A patch of protein surface that mixes greasy side chains, charged groups and exposed loop backbone poses an awkward chemical problem. A binder has to shield the nonpolar parts from water while leaving no polar group buried without a partner. Here the patch belongs to a type II toxin-antitoxin system RelE/ParE family toxin from Hyphomicrobiales, and the binder is a helical miniprotein of 84 residues.

Target sequence: MLFRVRIDPAALRQIDQFATYLRSYSEVFAAEQTERLDRILRLNLGEAPRTWGFFPLIGAPYRAYLFRVGRRTQYWIVYTVDEGTRTVDILSFWNADPESFEL

Starting binder: MDEEKEDELELYEEREDQFNEWRKWFKFIINNPKFVKKQAKKYNERMGTDLSPEEFRAFLIERFAKTLEDMKEELEEIKRRLNQ

This is the structural model for those sequences.
């Protein structure tokens, strides 16, 4: 049974910024990555949200998925899971450069 | 059935990318004590703890290692399903 996936407004803004950036270079690529992101959020995380480990820098209850774009660009999808309500809350969508990342 | 295998292959590739990126983070943590010290301070403030940087580093290494082992086991399970 699928979990309900909700996206926090801050994460939505970050995803919108991401999509806008990609469209400035290629609308086809942007559409492909947006569809892949939607599939990950709705089907991958909605079906098995506890498959991914806890976000190591903060720990429980925050989990993370690394969304890769091309060869060098990646983003953390940080989320929480509530078993009681069967809900996944997507909290942020951040550029995942380890050298510039800060809590 | 062929569509299900294509979905499983996509899942495997995504999970393999996850494993590789988490390994890169693990290597970064091991090699960057200044970053770890900074994160230990933030962790202590958030959690109300008083871990030393060395204790926090050991905590991170254990957590990363556990996550990487779990990912590796999942990759092998998916691979077995793909070979059926």
């Amino acid at each position: 049974m699928l979990f309900r996936v909700r996206i926090d407004p801050a994460a939505l803004r970050q995803i919108d910024q991401f999509a806008t950036y990609l469209r400035s270079y290629s609308e086809v690529f942007a559409a492909e990555q947006t569809e892949r992101l939607d599939r990950i959020l709705r089907l991958n995380l909605g079906e098995a949200p506890r498959t991914w480990g806890f976000f190591p820098l903060i720990g429980a209850p925050y989990r993370a998925y690394l969304f890769r774009v091309g060869r060098r660009t990646q983003y953390w999808i940080v989320y929480t899971v509530d078993e009681g309500t069967r809900t996944v809350d997507i909290l942020s969508f951040w550029n995942a450069d380890p050298e510039s990342f800060e809590l | 059935m062929d569509e299900e295998k294509e979905d499983e292959l996509e899942l495997y590739e995504e999970r393999e990318d996850q494993f590789n990126e988490w390994r890169k983070w693990f290597k970064f943590i091991i090699n960057n004590p200044k970053f770890v010290k900074k994160q230990a301070k933030k962790y202590n403030e958030r959690m109300g703890t008083d871990l030393s940087p060395e204790e926090f580093r050991a905590f991170l290494i254990e957590r990363f290692a556990k996550t990487l082992e779990d990912m590796k086991e999942e990759l092998e399970e998916i691979k077995r399903r793909l070979n059926q």

None of these binders has been made or assayed, so every structure and outcome is a computed prediction. The starting design cannot be placed reliably on the target. Each step mutates the best design so far and is compared with it, and mutations are carried forward only when they improve on it.

Problem. Q18, in the binder's first helix, has no defined partner yet. What does the shortening Q18N do?

Solution. The variant ranks lower and is dropped. Its placement remains uncertain, so no contact can explain the result.

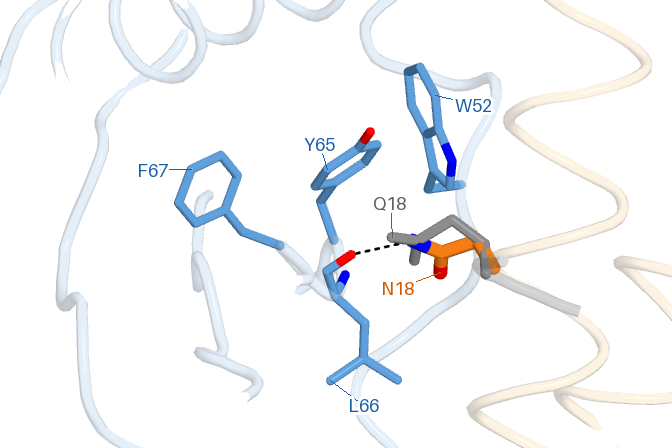
Q18N near target W52, Y65, L66 and F67, with the old side chain gray, the new one orange and target residues blue. Dashes in these pictures mark polar contacts in a single prediction; the description keeps to bonds found in a majority of the models.

Problem. E10, also in the first helix, is likewise unplaced. Does removing its charge with E10Q matter?

Solution. Predicted affinity is about the same. Q10 finds no lasting partner on the target, which may be why its charge makes little difference.

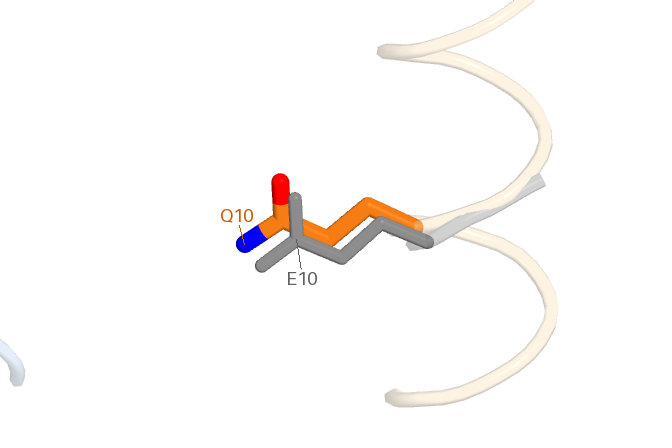
E10Q with the two binders superimposed and no target residue close enough to draw.

Problem. R15H in the first helix and K42I in the second replace positive residues with no known contacts. How does the pair fare?

Solution. The ranking hardly moves. H15 rests against target T51 and W52, and I42 against target L103, but these loop contacts bring no net benefit and neither mutation is kept.

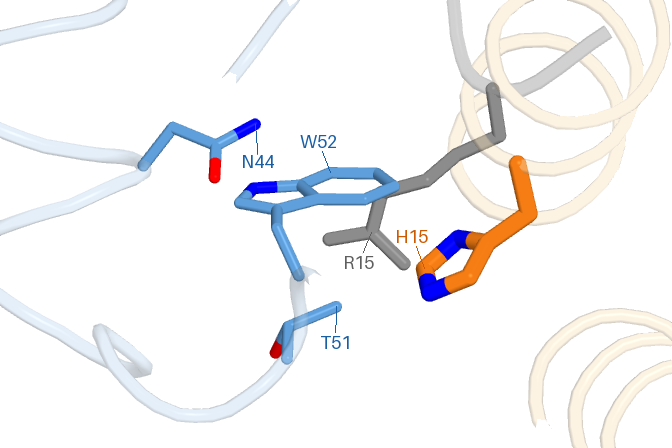
R15H beside target N44, T51 and W52.

Problem. R15V and W25M put smaller, nonpolar side chains at two unplaced positions in the first helix. What follows?

Solution. Again the score is essentially level. V15 meets target W52, while M25 meets target W76 and A96. Reaching hydrophobic residues is evidently not enough in itself.

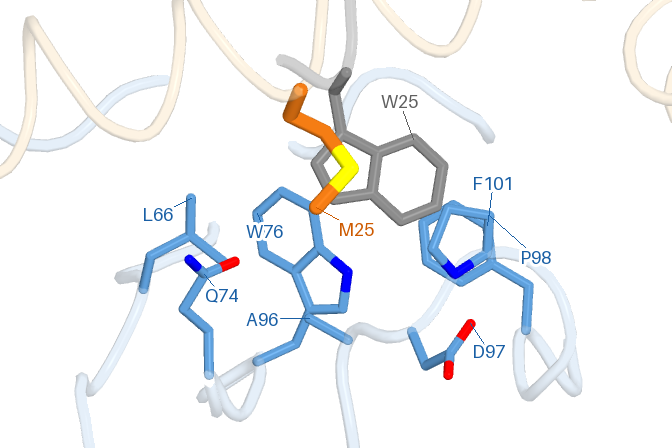
W25M among target L66, Q74, W76, A96 and P98.

Problem. R46P in the second helix and R63Y in the third remove arginines whose partners are still undefined. What is their combined effect?

Solution. They give a predicted loss, and the binder still has no dependable position. Proline can disrupt a helix, but the two mutations cannot be judged separately.

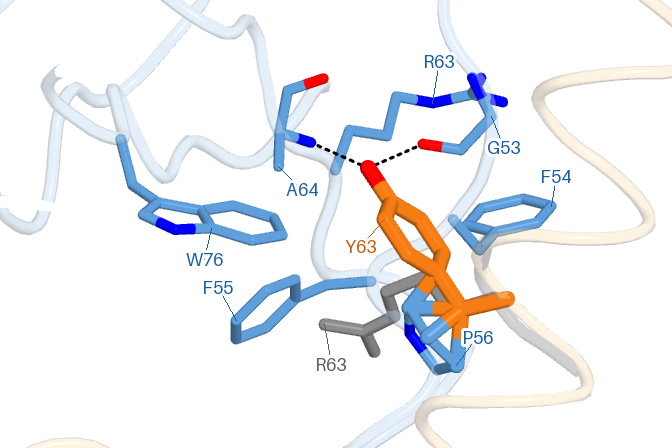
R63Y near target F55, P56 and W76, with the two binders superimposed.

Problem. E21 is an acidic residue in the first helix, with no established contact. What happens with E21M?

Solution. The predicted gain is large, and E21M joins the best design so far. The binder now adopts a defined position, with M21 nestled among target L66, Q74, W76 and A96. A flexible, nonpolar side chain probably suits this largely hydrophobic spot, where glutamate would pay heavily to shed its water.

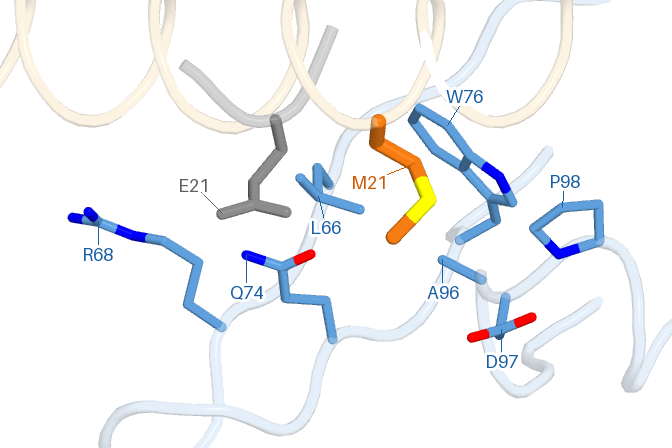
E21M among target L66, R68, Q74, W76 and A96.

Problem. In the M21 design, Q39 of the second helix lies against target L57. How does the more hydrophobic Q39L compare?

Solution. It ranks far lower, and the binder's placement becomes uncertain again. Leucine beside leucine looks reasonable, and the contacts do not explain the loss.

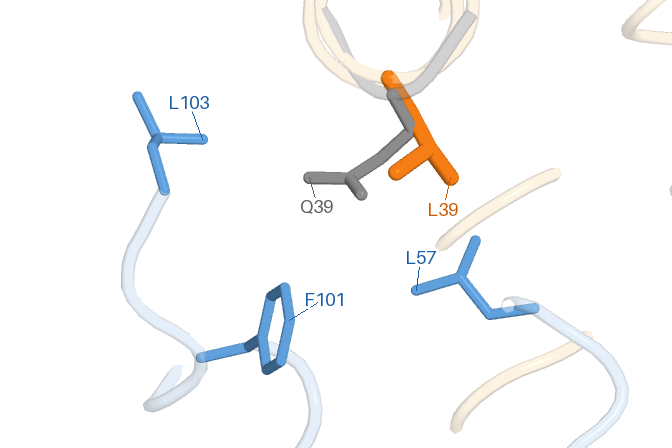
Q39L superimposed on the earlier complex, near target L57, F101 and L103.

Problem. Binder Q18 now touches target W52, L66 and W76 and hydrogen bonds to the backbone of target A64, while binder I29 has no consistent partner. What do Q18H and I29V do together?

Solution. The pair is predicted to destabilize the complex greatly, leaving no trustworthy binding geometry. Either mutation, or their combination, could be responsible, so this is no verdict on histidine alone.

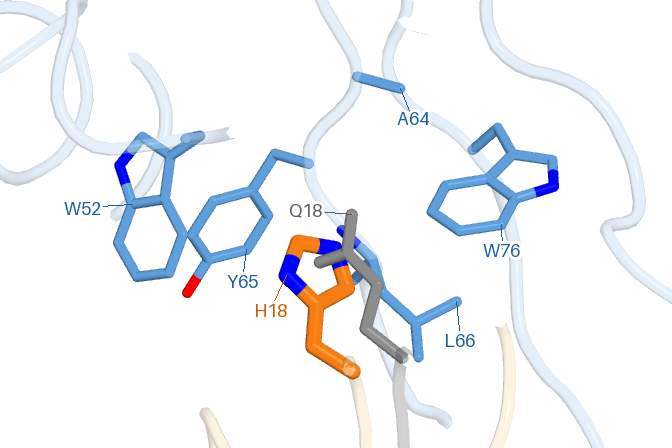
Q18H beside target W52, A64, L66 and W76.

Problem. Binder R63 lies against target P56 and hydrogen bonds to the backbone of target P56 and I58. What is the effect of R63L?

Solution. Predicted affinity is far lower, and the defined placement disappears. Arginine can donate hydrogen bonds to a loop's exposed carbonyls and leucine cannot, which is the likely cause.

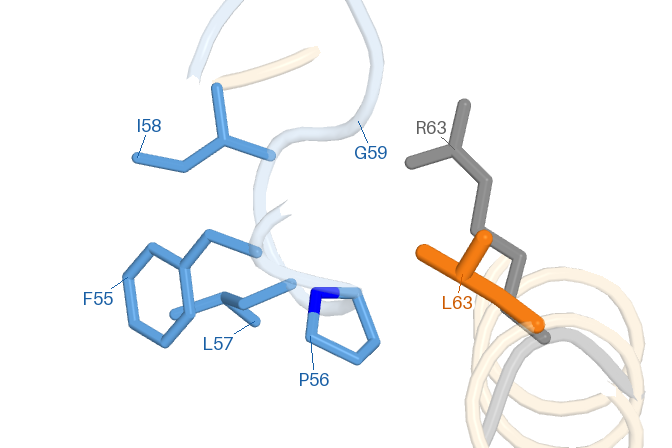
R63L superimposed on the earlier complex, beside target F55, P56, L57, I58 and G59.

Problem. Binder R46 only grazes target I58. How does an aromatic replacement, R46Y, perform?

Solution. It is far inferior by the score, and the binder can no longer be positioned with confidence. So faint a contact does not account for so large a change, though arginine's charge or reach may matter.

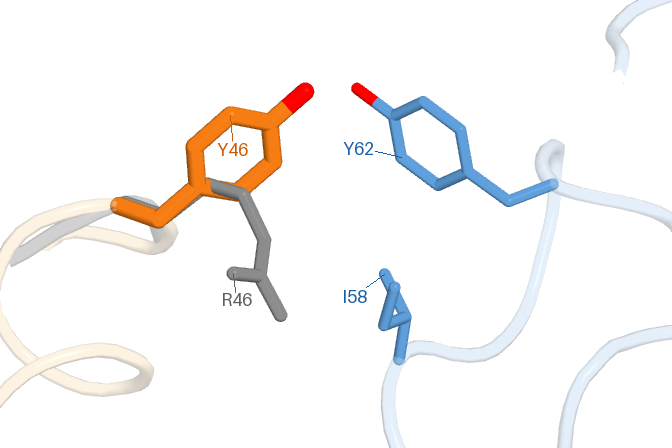
R46Y superimposed on the earlier complex, near target I58 and Y62.

Problem. E13, in the first helix, just brushes target R68. E13D keeps the charge on a shorter side chain. What results?

Solution. The variant ranks lower. D13 has no persistent contact, and the binder shifts. Its E14 and R15 gain hydrogen bonds to target N44 and T51, but its D17 leaves target R68, and its Q18 loses target W76 and the bond to A64. The rearrangement seems to cost more than it returns.

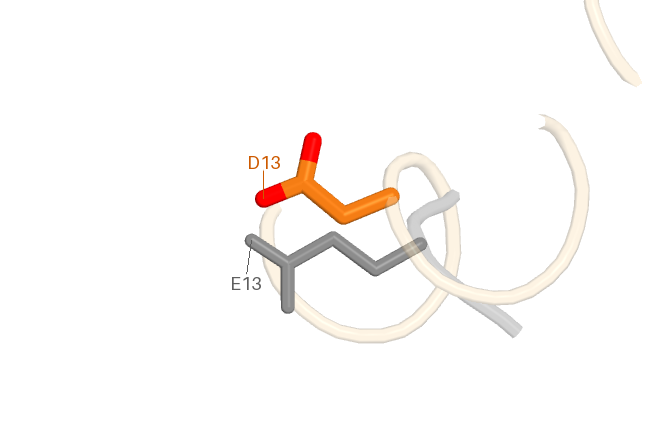
E13D with the two binders superimposed and no target residue close enough to draw.

Problem. Binder Q18 sits by target W52, L66, W76 and the A64 backbone, and binder W22 covers target F55, P56 and W76. What comes of combining Q18W with W22L?

Solution. Together they are predicted to stabilize the complex, and both are carried forward. Each new residue keeps its predecessor's partners. Elsewhere, binder R46 gains a hydrogen bond to the target's I58 backbone, and binder F35 and F64 reach target L103 and L57 respectively, while contacts from binder D17, W25 and Q39 are lost. Redistributing bulk may seat the helices better, but neither mutation can claim the credit.

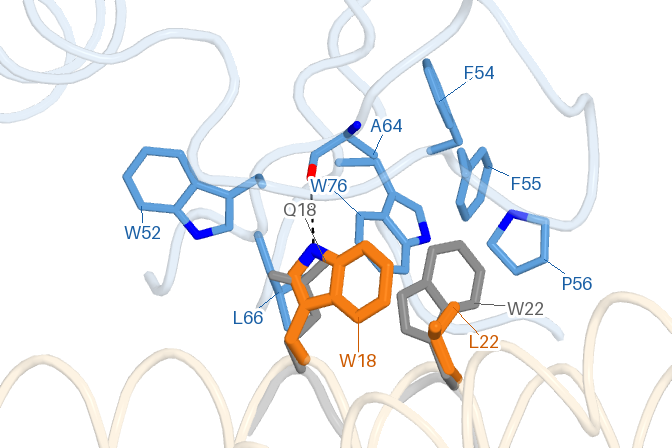
Q18W and W22L against target W52, F55, P56, A64, L66 and W76.

Problem. F35 in the second helix contacts target L57, F101 and L103, and L60 in the third also contacts target L57. How do F35S and L60M fare?

Solution. The result is a large predicted loss. M60 still reaches target L57, but S35 has no regular partner. The binder shifts, its W18 loses the bond to target A64, and its M21 and L22 part from target D97 and F55. Removing an aromatic ring from a hydrophobic cluster is a plausible cause, although this step does not isolate it.

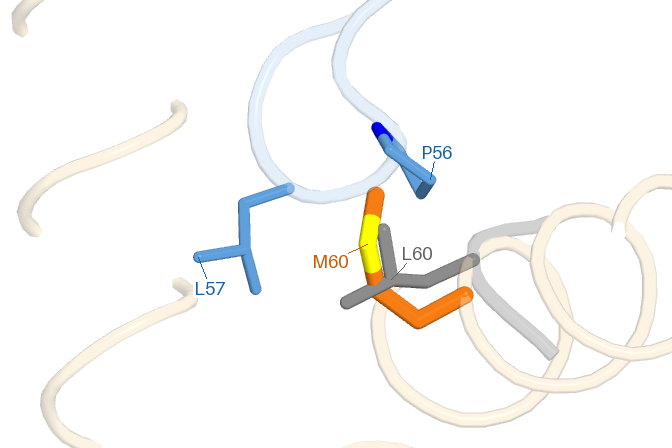
L60M beside target P56 and L57.

Problem. Binder E14 leans on target W52, and F64 of the third helix spans target P56 and L57. What if both become leucine, through E14L and F64L?

Solution. The design ranks much lower. L14 keeps target W52, but L64 reaches only P56. Binder R46 picks up contact with target I58, while binder W18, L22 and F35 lose target A64, F55 and L103 respectively. Thinner coverage of the target's loop may contribute, as may the missing charge at binder position 14.

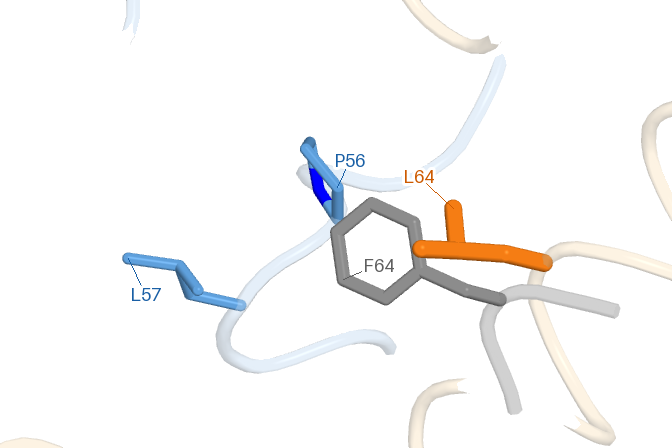
F64L beside target P56 and L57.

Problem. Binder R46 now hydrogen bonds to the backbone of target I58. What does R46W do?

Solution. Predicted affinity is lower. W46 lies against target I58 without making that bond. Together with the tyrosine result, this suggests that a long polar donor suits the position better than a ring.

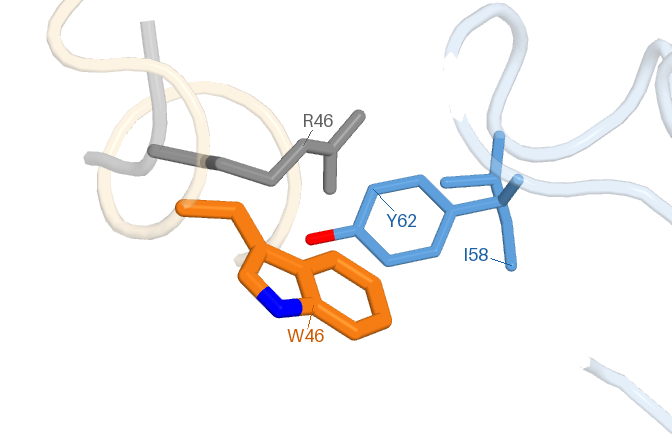
R46W near target I58 and Y62.

Problem. Binder W18 contacts target W52, L66 and W76 and bonds to the backbone of target A64. How does the smaller ring of W18H compare?

Solution. It is superior by the score and enters the best design so far. H18 keeps target W52 and W76, giving up L66 and the backbone bond, while binder D17 returns to target R68. A compact ring may let the helix settle more comfortably. Histidine's earlier loss came with I29V and with tryptophan at binder position 22, so context appears to matter.

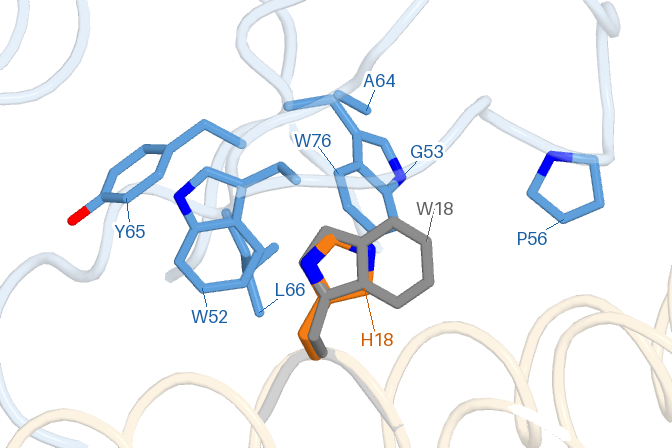
W18H among target W52, A64, L66 and W76.

Problem. Binder R15 touches target W52 and hydrogen bonds to the backbone of target T51. What does R15H do on its own?

Solution. The ranking is practically unchanged, and arginine stays. H15 keeps the W52 contact without the hydrogen bond, which suggests that this bond adds little.

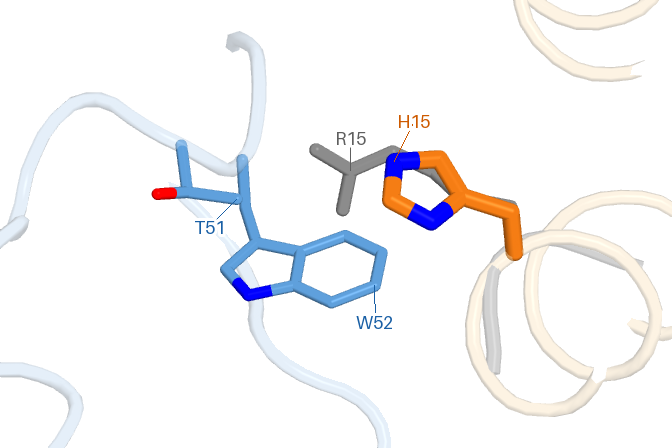
R15H beside target T51 and W52.

Problem. Binder F35 rests on target L57 and F101. What is the effect of enlarging it with F35W?

Solution. The mutation is predicted to destabilize the complex. W35 keeps both partners, and binder W25, F28 and Q39 even gain contacts with target F55, E99 and L103 respectively. The contacts do not explain the loss, though the larger ring may fit less easily.

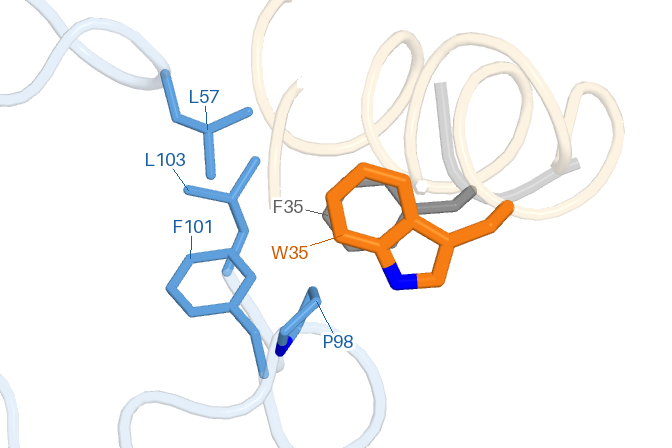
F35W near target L57, P98, F101 and L103.

Problem. Binder L22 sits against target F55, P56 and W76, while M47 in the second helix has no stable partner. What do L22N and M47F do?

Solution. The pair ranks lower and is discarded. N22 only skims the same residues, F47 only skims target I58, A60 and Y62, and binder W25 loses target W76. A polar amide is probably a poor match for the hydrophobic surface under binder position 22, but M47F could share the blame.

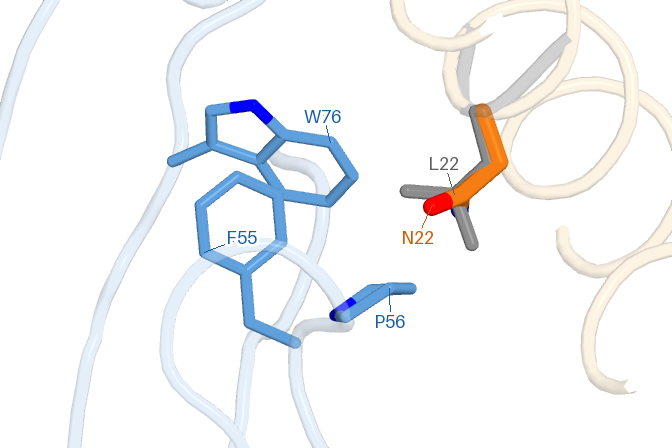
L22N beside target F55, P56 and W76.

The best design overall differs from the start by Q18H, E21M and W22L. It ranks far higher, and its interface is predicted with confidence.

Final binder: MDEEKEDELELYEEREDHFNMLRKWFKFIINNPKFVKKQAKKYNERMGTDLSPEEFRAFLIERFAKTLEDMKEELEEIKRRLNQ

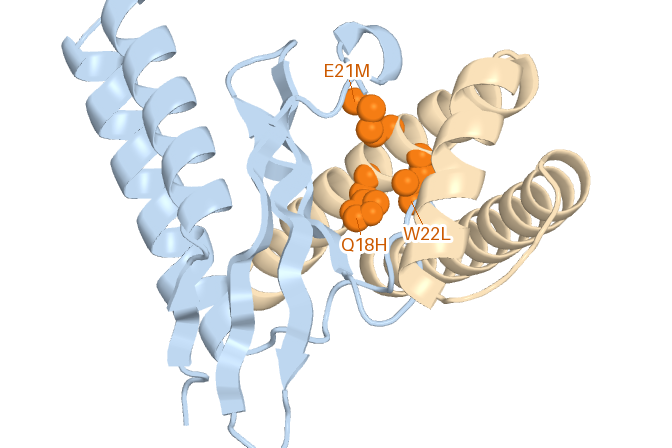
The final complex, with the target pale blue, the binder pale orange and the side chains that differ from the start as orange spheres.

For this target, the predictions favor a first helix that lays a largely nonpolar face over the target's W76 and its neighbors. The clearest preference is methionine over glutamate at binder position 21, against target L66, Q74, W76 and A96. With leucine at binder position 22 covering target F55 and P56, histidine is preferred to tryptophan at position 18, beside target W52 and W76. Binder W25 extends this face to target L57, W94, P98 and F101. At the rim, binder D17 and K24 form salt bridges with target R68 and D97, although their value was not probed directly.

The target's loop from P56 to I58 appears to want both hydrophobic cover and hydrogen bond donors. Binder F35, L60 and F64 supply the cover, and the arginines at positions 46 and 63 bond to its backbone. The predictions argue against replacing those arginines with hydrophobic or aromatic residues, enlarging F35, shortening E13 or putting leucine at binder position 39. Less certainly, because the evidence comes from paired mutations, they disfavor small polar residues at binder positions 22 and 35 and a smaller side chain at 64. Position 15 is tolerant, and extra contacts alone are no guarantee of higher predicted affinity.